Researcher: The target is an aldose 1-epimerase family protein from Actinomadura madurae.

Target sequence: MDRGRYTYGGTEHQLDLSEPARDNAIHGLARWAPWTAAEHAPDRVRLTHRLLGTAGYPFRLDLEAEYALDAAEGLRVRMTARNTGTRTAPYGHGAHPYLTVGEPIDACAVTLGADRYQPVDERMIPSGPSLDVTGTQYDLRKGPVLSDRRIDSAFTGLNRDGAGRVWVTLAGAERTVRLWADEAHPWMMIFTADTTPDPRRGLGVEPMTCPPNAFASGEGVVDLEPGARFDGTWGIQAS

Starting minibinder: DRFFFDDDDFRFFLDDDSFVILVDTAFFFFDDGTLFSEKSLLIIRKDGSMDLIILDDDDDVKLILSLNSDGELSIYN

Predicted complex (target, then binder):
């Protein structure tokens, strides 16, 4: 693909690839952008970060992650970005939880109400338009037992409940874990963890604002105007 | 392949109480790059208690949000 290049507002940008083994990109553990502040309340913690811009992303954002625990509702995570700069900024976010029920996922049922999946090539670049899941291994709408399915794909066409939430359910023999995401997340990525050191012991369930390759393609990127704010919320429950 | 979870120091962990292990990442993205991320672990137990453990860049505990079985929240630094 574009090796971290993207065009926005008529300008080509280059994301920093100065550490290819770490910043080839998806290393996500870039310690140069840690959360720098916390605010406590009886039921929540709020972490903030001021992004001041870099050569590869010359935009200013105030970022916030708010974590709340509730006995009935489980974990709720609210992700917020506010454009504090003078230019409209391209924005997107995602989260990368791994769910587990304490057993290999092969015997677990996985439910995702998604009508379409995004095909990609070996470099995870979209290889065509999203496709109907019907009749494929990607049809998770009826909660099939995962079995030997190998999935590392983004899903869309999400079916939501009356509160606008899409749900992913991982159901084992004795335990069920569910993730939900609000309407700020039109994409859900599923990863069957085939390549982790302890393979297929958990399910990657990733609420996302954008599809794969969004900055290069322009698909799903949020145009965040100066002073504007974007909020997205997701959560995890167990039973 | 999901790099934010590819850290060999994290493993799925469960005992008699059932756990969810969560590695949470990043506000901003993309395809082949994350601008920054935050790691956390969520532990959910059969008695309804939960811990959210927020990690720093060295994978040391930065903050724990703890909900006991009576629904009372505590925060530890």
């Amino acid at each position: 693909m574009d090796r971290g290049r993207y065009t926005y507002g008529g300008t080509e940008h280059q994301l920093d690839l100065s550490e290819p083994a770490r910043d080839n990109a998806i290393h996500g553990l870039a310690r140069w952008a840690p959360w720098t502040a916390a605010e406590h309340a009886p039921d929540r913690v709020r972490l903030t970060h001021r992004l001041l811009g870099t050569a590869g992303y010359p935009f200013r954002l105030d970022l916030e992650a708010e974590y709340a625990l509730d006995a009935a509702e489980g974990l709720r995570v609210r992700m917020t970005a506010r454009n504090t700069g003078t230019r409209t900024a391209p924005y997107g976010h995602g989260a990368h939880p791994y769910l587990t029920v304490g057993e290999p996922i092969d015997a677990c049922a996985v439910t995702l109400g998604a009508d379409r999946y995004q095909p990609v090539d070996e470099r995870m670049i979209p290889s065509g338009p999203s496709l109907d899941v019907t009749g494929t291994q990607y049809d998770l709408r009826k909660g099939p037992v995962l079995s030997d399915r190998r999935i590392d794909s983004a899903f869309t066409g999400l079916n939501r409940d009356g509160a606008g939430r899409v749900w992913v359910t991982l159901a084992g023999a004795e335990r069920t874990v569910r993730l939900w995401a609000d309407e700020a997340h039109p994409w859900m990525m599923i990863f069957t963890a085939d390549t982790t050191p302890d393979p297929r012991r958990g399910l990657g369930v990733e609420p996302m604002t954008c599809p794969p390759n969004a900055f290069a393609s322009g698909e799903g990127v949020v145009d965040l105007e100066p002073g504007a704010r974007f909020d997205g919320t997701w959560g995890i429950q167990a039973s | 392949d999901r790099f934010f979870f590819d850290d060999d120091d994290f493993r799925f962990f469960l005992d008699d109480d059932s756990f969810v292990i969560l590695v949470d990442t990043a506000f901003f993205f993309f395809d082949d790059g994350t601008l920054f991320s935050e790691k956390s672990l969520l532990i959910i137990r059969k008695d309804g208690s939960m811990d959210l453990i927020i990690l720093d860049d060295d994978d040391d505990v930065k903050l724990i949000l703890s909900l006991n079985s009576d629904g009372e929240l505590s925060i530890y630094n």

All structures and binding outcomes here are computed, not measured.

What do the binder changes D9N and L22P do?

Modeller: Loop residue D9 has no stable target contact, and L22, in strand 1, only grazes target P97 and Y98. Predicted affinity increases, and this variant becomes the working design. N9 stays unengaged, while P22 forms a backbone hydrogen bond with target Y98. That pairing may help, but the pose also shifts, bringing binder F19 against target T100 and V177.

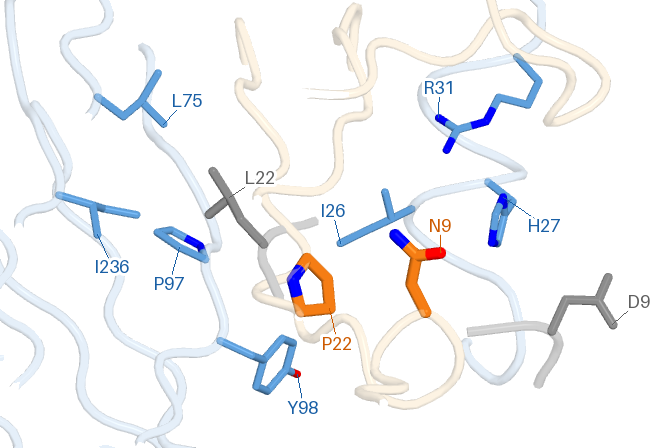
L22P and D9N, with old side chains gray, new ones orange and target residues, including P97 and Y98, blue. Dashes in these pictures mark polar contacts in a single prediction; the text counts only contacts that most of the models share.

Researcher: What about V23I with F28L?

Modeller: Binder V23, in strand 1, touches target P97 and W234, and loop residue F28 makes only a backbone bond to target G92. The variant outperforms the working design in silico, so both changes stay. I23 has the same partners, while L28 keeps the bond and adds target Y57, L61 and Y91. Leucine probably fits this hydrophobic patch better than a rigid ring.

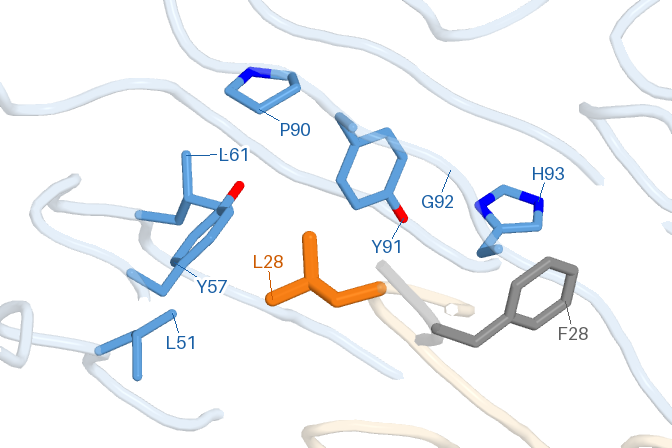
F28L with target Y57, L61, Y91 and G92.

Researcher: And R2Y, F27I, E38D and L73M?

Modeller: On the target, R2 touches F191; F27 touches L63, A65, M79 and Y91; E38 meets W35 and hydrogen-bonds to Y67; and L73 touches D43 and L69. Predicted binding is weaker, so the set is dropped. Y2 moves to target M208 and P212, I27 trades target A65 for W35, M73 adds target P42, and D38 loses the hydrogen bond. The smaller side chains at 27 and 38 may fill their sites less well.

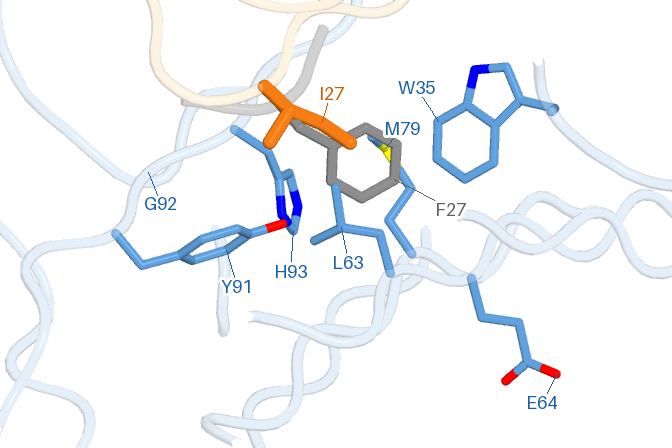
F27I with target W35, L63, M79 and Y91.

Researcher: How do F19V, D24K, E38I and L52F fare?

Modeller: All lie in strands. F19 touches target T100, V101, R175 and V177, and D24 pairs with the backbone of target H96. E38 meets target W35 and Y67, and L52 meets target Y67 and L75. This variant is expected to be a stronger binder and becomes the working design. I38 exchanges the Y67 hydrogen bond for nonpolar contact with target W35, L47 and Y67. V19 loses V177, while K24 and F52 keep their partners. A hydrophobic residue at 38 plausibly suits those neighbours, though its effect is not isolated.

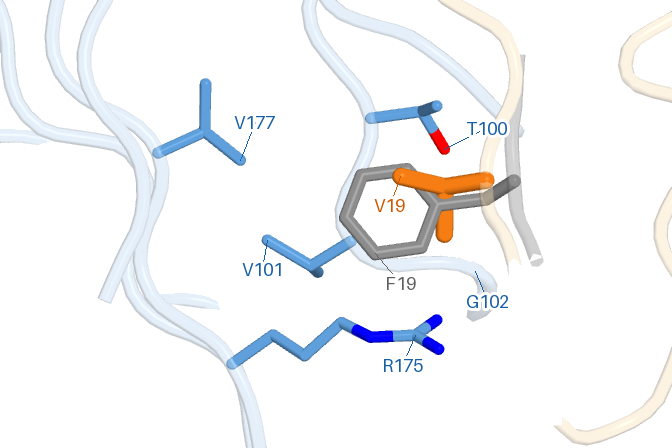
F19V with target T100, V101, R175 and V177.

Researcher: What happens with L42N and I44L?

Modeller: In strand 2, L42 rests against target L75 and I236, and I44 against target A238. Predicted affinity is about the same, and the working design stands. N42 only brushes leucine's partners, and L44 switches to target V177. The contacts don't explain why losing that hydrophobic packing is tolerated.

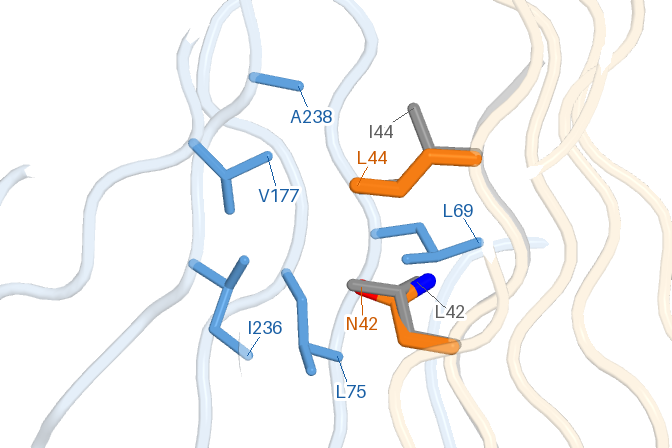
L42N and I44L with target L75, V177, I236 and A238.

Researcher: What of D7Q, P22E, L28I and D58N?

Modeller: Loop residues D7 and D58 lack lasting contacts. P22 lies against target Y98, and L28 against target Y57, L61 and Y91. The variant performs comparably in silico and is not adopted. Q7 hydrogen-bonds to target T195, N58 stays free, and I28 keeps leucine's contacts. E22 loses the packing with Y98 but retains the backbone bond, which apparently doesn't require proline.

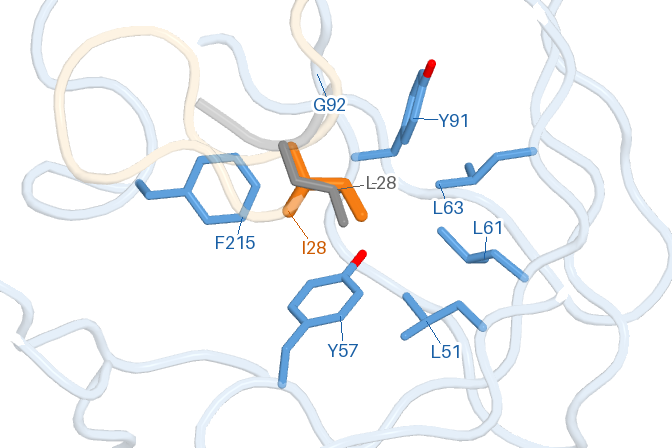
L28I with target Y57, L61 and Y91.

Researcher: And L28F with M50P?

Modeller: L28 occupies that same patch, and M50, in strand 3, touches target L69 and G74. Predicted affinity decreases, so neither is kept. F28 retains only its backbone bond to target G92, and P50 loses G74. Leaving the patch is a likely cost, though proline may also disturb its strand.

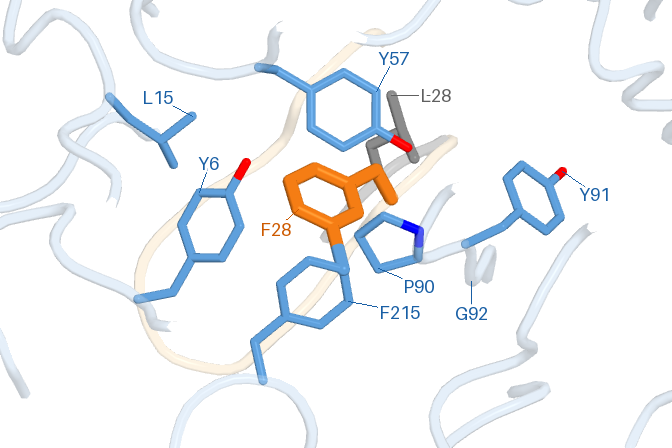
L28F with target Y57, Y91 and G92.

Researcher: What do R11W and I38R do?

Modeller: Loop residue R11 has no regular partner, while I38 touches target W35, L47 and Y67. The variant underperforms in silico and is discarded. R38 keeps only W35, suggesting that a charge suits this site poorly. W11 reaches target Y98, A193, R201 and G202, but the pose shifts and binder F12 loses target Y98, T100 and R201, so either change could be responsible.

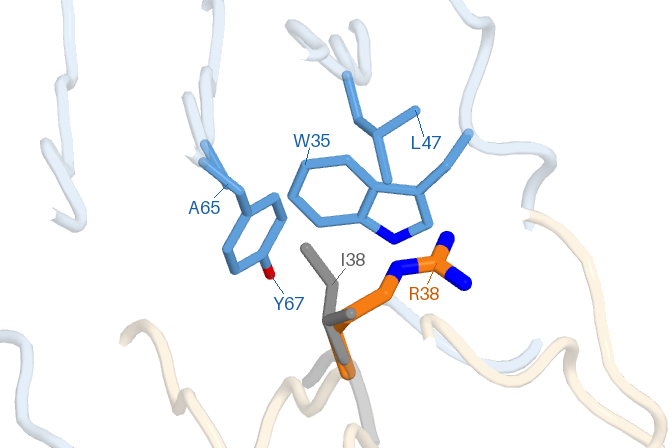
I38R with target W35, L47 and Y67.

Researcher: How about R2Q, I23M, F52L and L63F?

Modeller: R2 now touches target M124 and forms a salt bridge with target D152. On the target, I23 meets P97 and W234, F52 meets Y67 and L75, and L63 meets V45. Predicted binding is similar, and the working design stays. Q2 loses the salt bridge but reaches target P212. M23 adds target L75, L52 adds target L69, and F63 adds target A37 and H40. These strand sites seem to accept different hydrophobic shapes, although gains and losses could cancel.

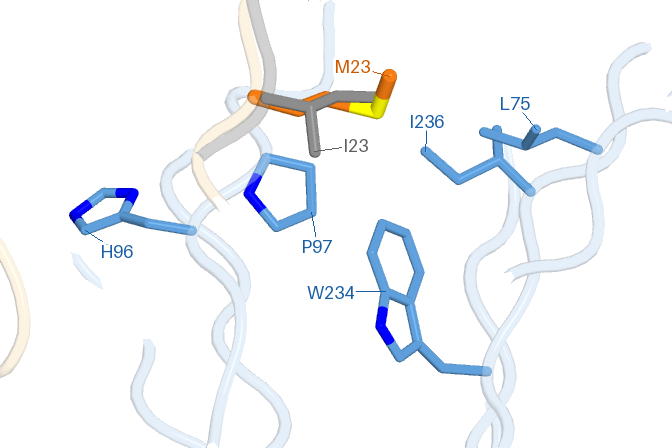
I23M with target L75, P97 and W234.

Researcher: And F10Y with K24R?

Modeller: Loop residue F10 makes no persistent contact, and K24 bonds to target H96 backbone to backbone. Predicted affinity is essentially unchanged, so neither is carried forward. Y10 remains unengaged and R24 keeps the bond, probably because it doesn't involve the side chain.

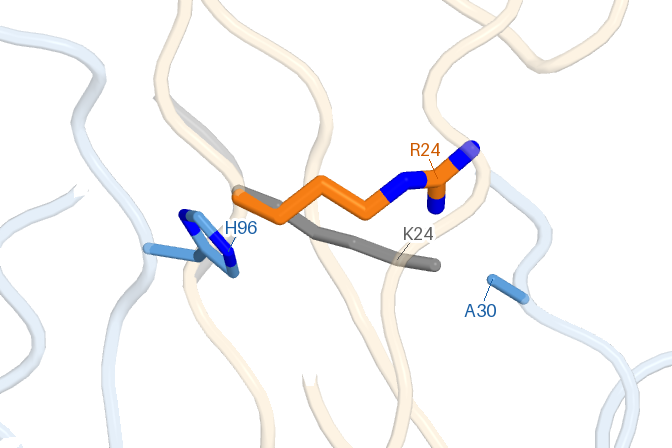
K24R with target A30 and H96.

Researcher: What comes of F29E and L67R?

Modeller: Loop residue F29 lies against target G92, H93 and C210, and L67, in strand 4, against target L69 and A71. The variant is expected to bind about as well and is set aside. E29 hydrogen-bonds to target H96, and R67 to the backbone of target D70 and A71. These polar bonds may offset the lost packing.

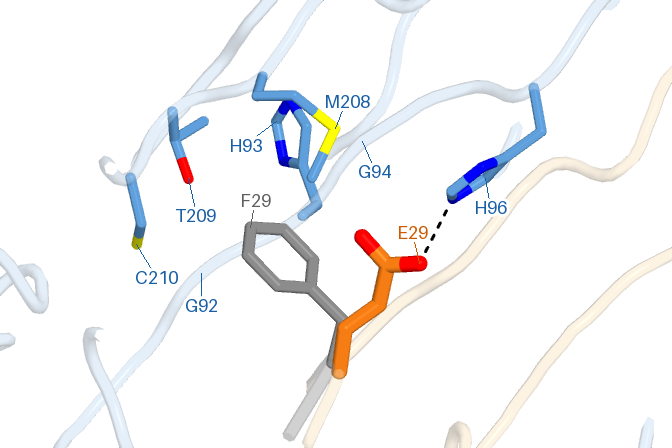
F29E with target G92, H93, H96 and C210.

Researcher: What about L28M and D32N?

Modeller: L28 touches target Y57, L61 and Y91, and loop residue D32 hydrogen-bonds to the backbone of target G4. Predicted affinity holds roughly level, and neither change stays. M28 keeps the patch and adds target L63, while N32 loses the bond. Flexible methionine appears to fit where leucine does.

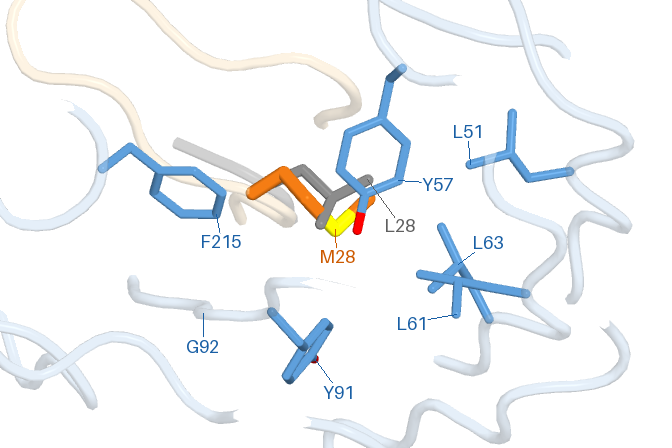
L28M with target Y57, L61, L63 and Y91.

Researcher: How do F3W and F36I compare?

Modeller: The backbone of loop residue F3 bonds to target H96, and F36, in strand 2, touches target H49, L51 and L63. The variant roughly matches the working design in silico and does not replace it. W3 has no stable contact, and I36 swaps target L51 for W35, so a ring may be unnecessary at 36.

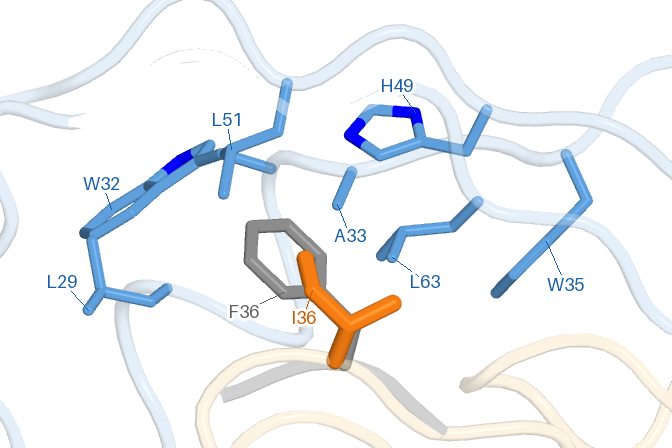
F36I with target W35, H49, L51 and L63.

Researcher: And D8M, L67A, L73Y and I75T?

Modeller: Loop residue D8 grazes target P197, and L67 touches target L69 and A71. In strand 5, L73 meets target P42, D43 and L69, and I75 meets target H40 and P42. Predicted binding is much the same, so none is kept. M8 is unengaged and A67 retains its partners. Y73 trades target L69 for D70 and bonds to the backbone of A71, while T75 adds a hydrogen bond to H40. This region seems to accommodate polar groups.

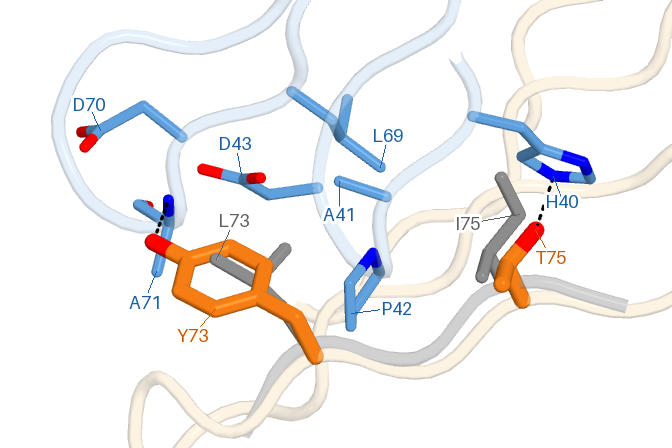
L73Y and I75T with target H40, P42, D70 and A71.

Researcher: What do F30L and L63M do?

Modeller: Loop residue F30 sits among target Y6, L15, Y57 and F215, and L63, in strand 4, touches target V45. Predicted affinity shows no clear change, and the working design stands. L30 keeps only L15, while M63 adds target H40. Why the lost aromatic contacts are tolerated is unclear.

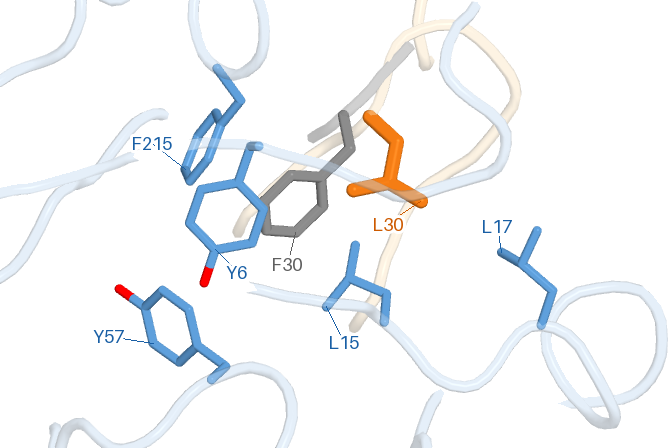
F30L with target Y6, L15, Y57 and F215.

Researcher: Which design is best overall?

Modeller: The working design, carrying D9N, F19V, L22P, V23I, D24K, F28L, E38I and L52F. Its predicted binding is far stronger than the starting design's, and its interface is modelled with confidence.

Final sequence: DRFFFDDDNFRFFLDDDSVVIPIKTAFLFFDDGTLFSIKSLLIIRKDGSMDFIILDDDDDVKLILSLNSDGELSIYN

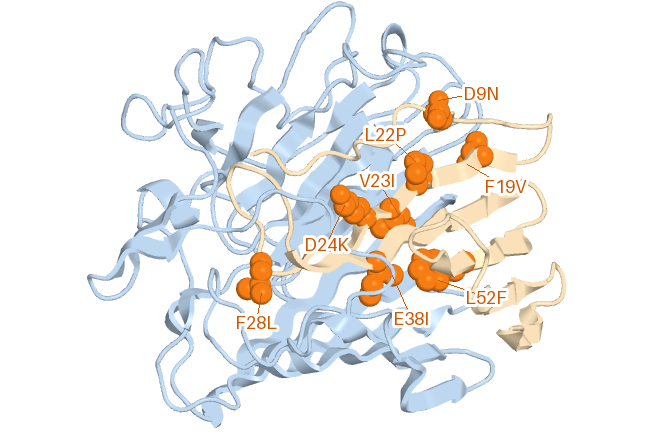
The final complex, with the target pale blue, the binder pale orange and side chains that differ from the start as orange spheres.

Researcher: What does this target want from a binder?

Modeller: The predictions favor backbone pairing flanked by hydrophobic side chains. Binder positions 22, 24, 26 and 28 bond to the backbone of target Y98, H96, G94 and G92, and the side chains at 22 and 24 can vary. Position 28 is best served by leucine, isoleucine or methionine against target Y57, L61 and Y91, and position 38 by isoleucine against target W35, L47 and Y67. Hydrophobic residues at binder 23, 27, 36 and 52 extend this surface, while 29, 67, 73 and 75 tolerate polar groups that find hydrogen bonds.

The predictions argue against phenylalanine at 28, charged residues at 38, and possibly proline at 50 or tryptophan at 11. Because every variant combines changes, each of these preferences remains an inference.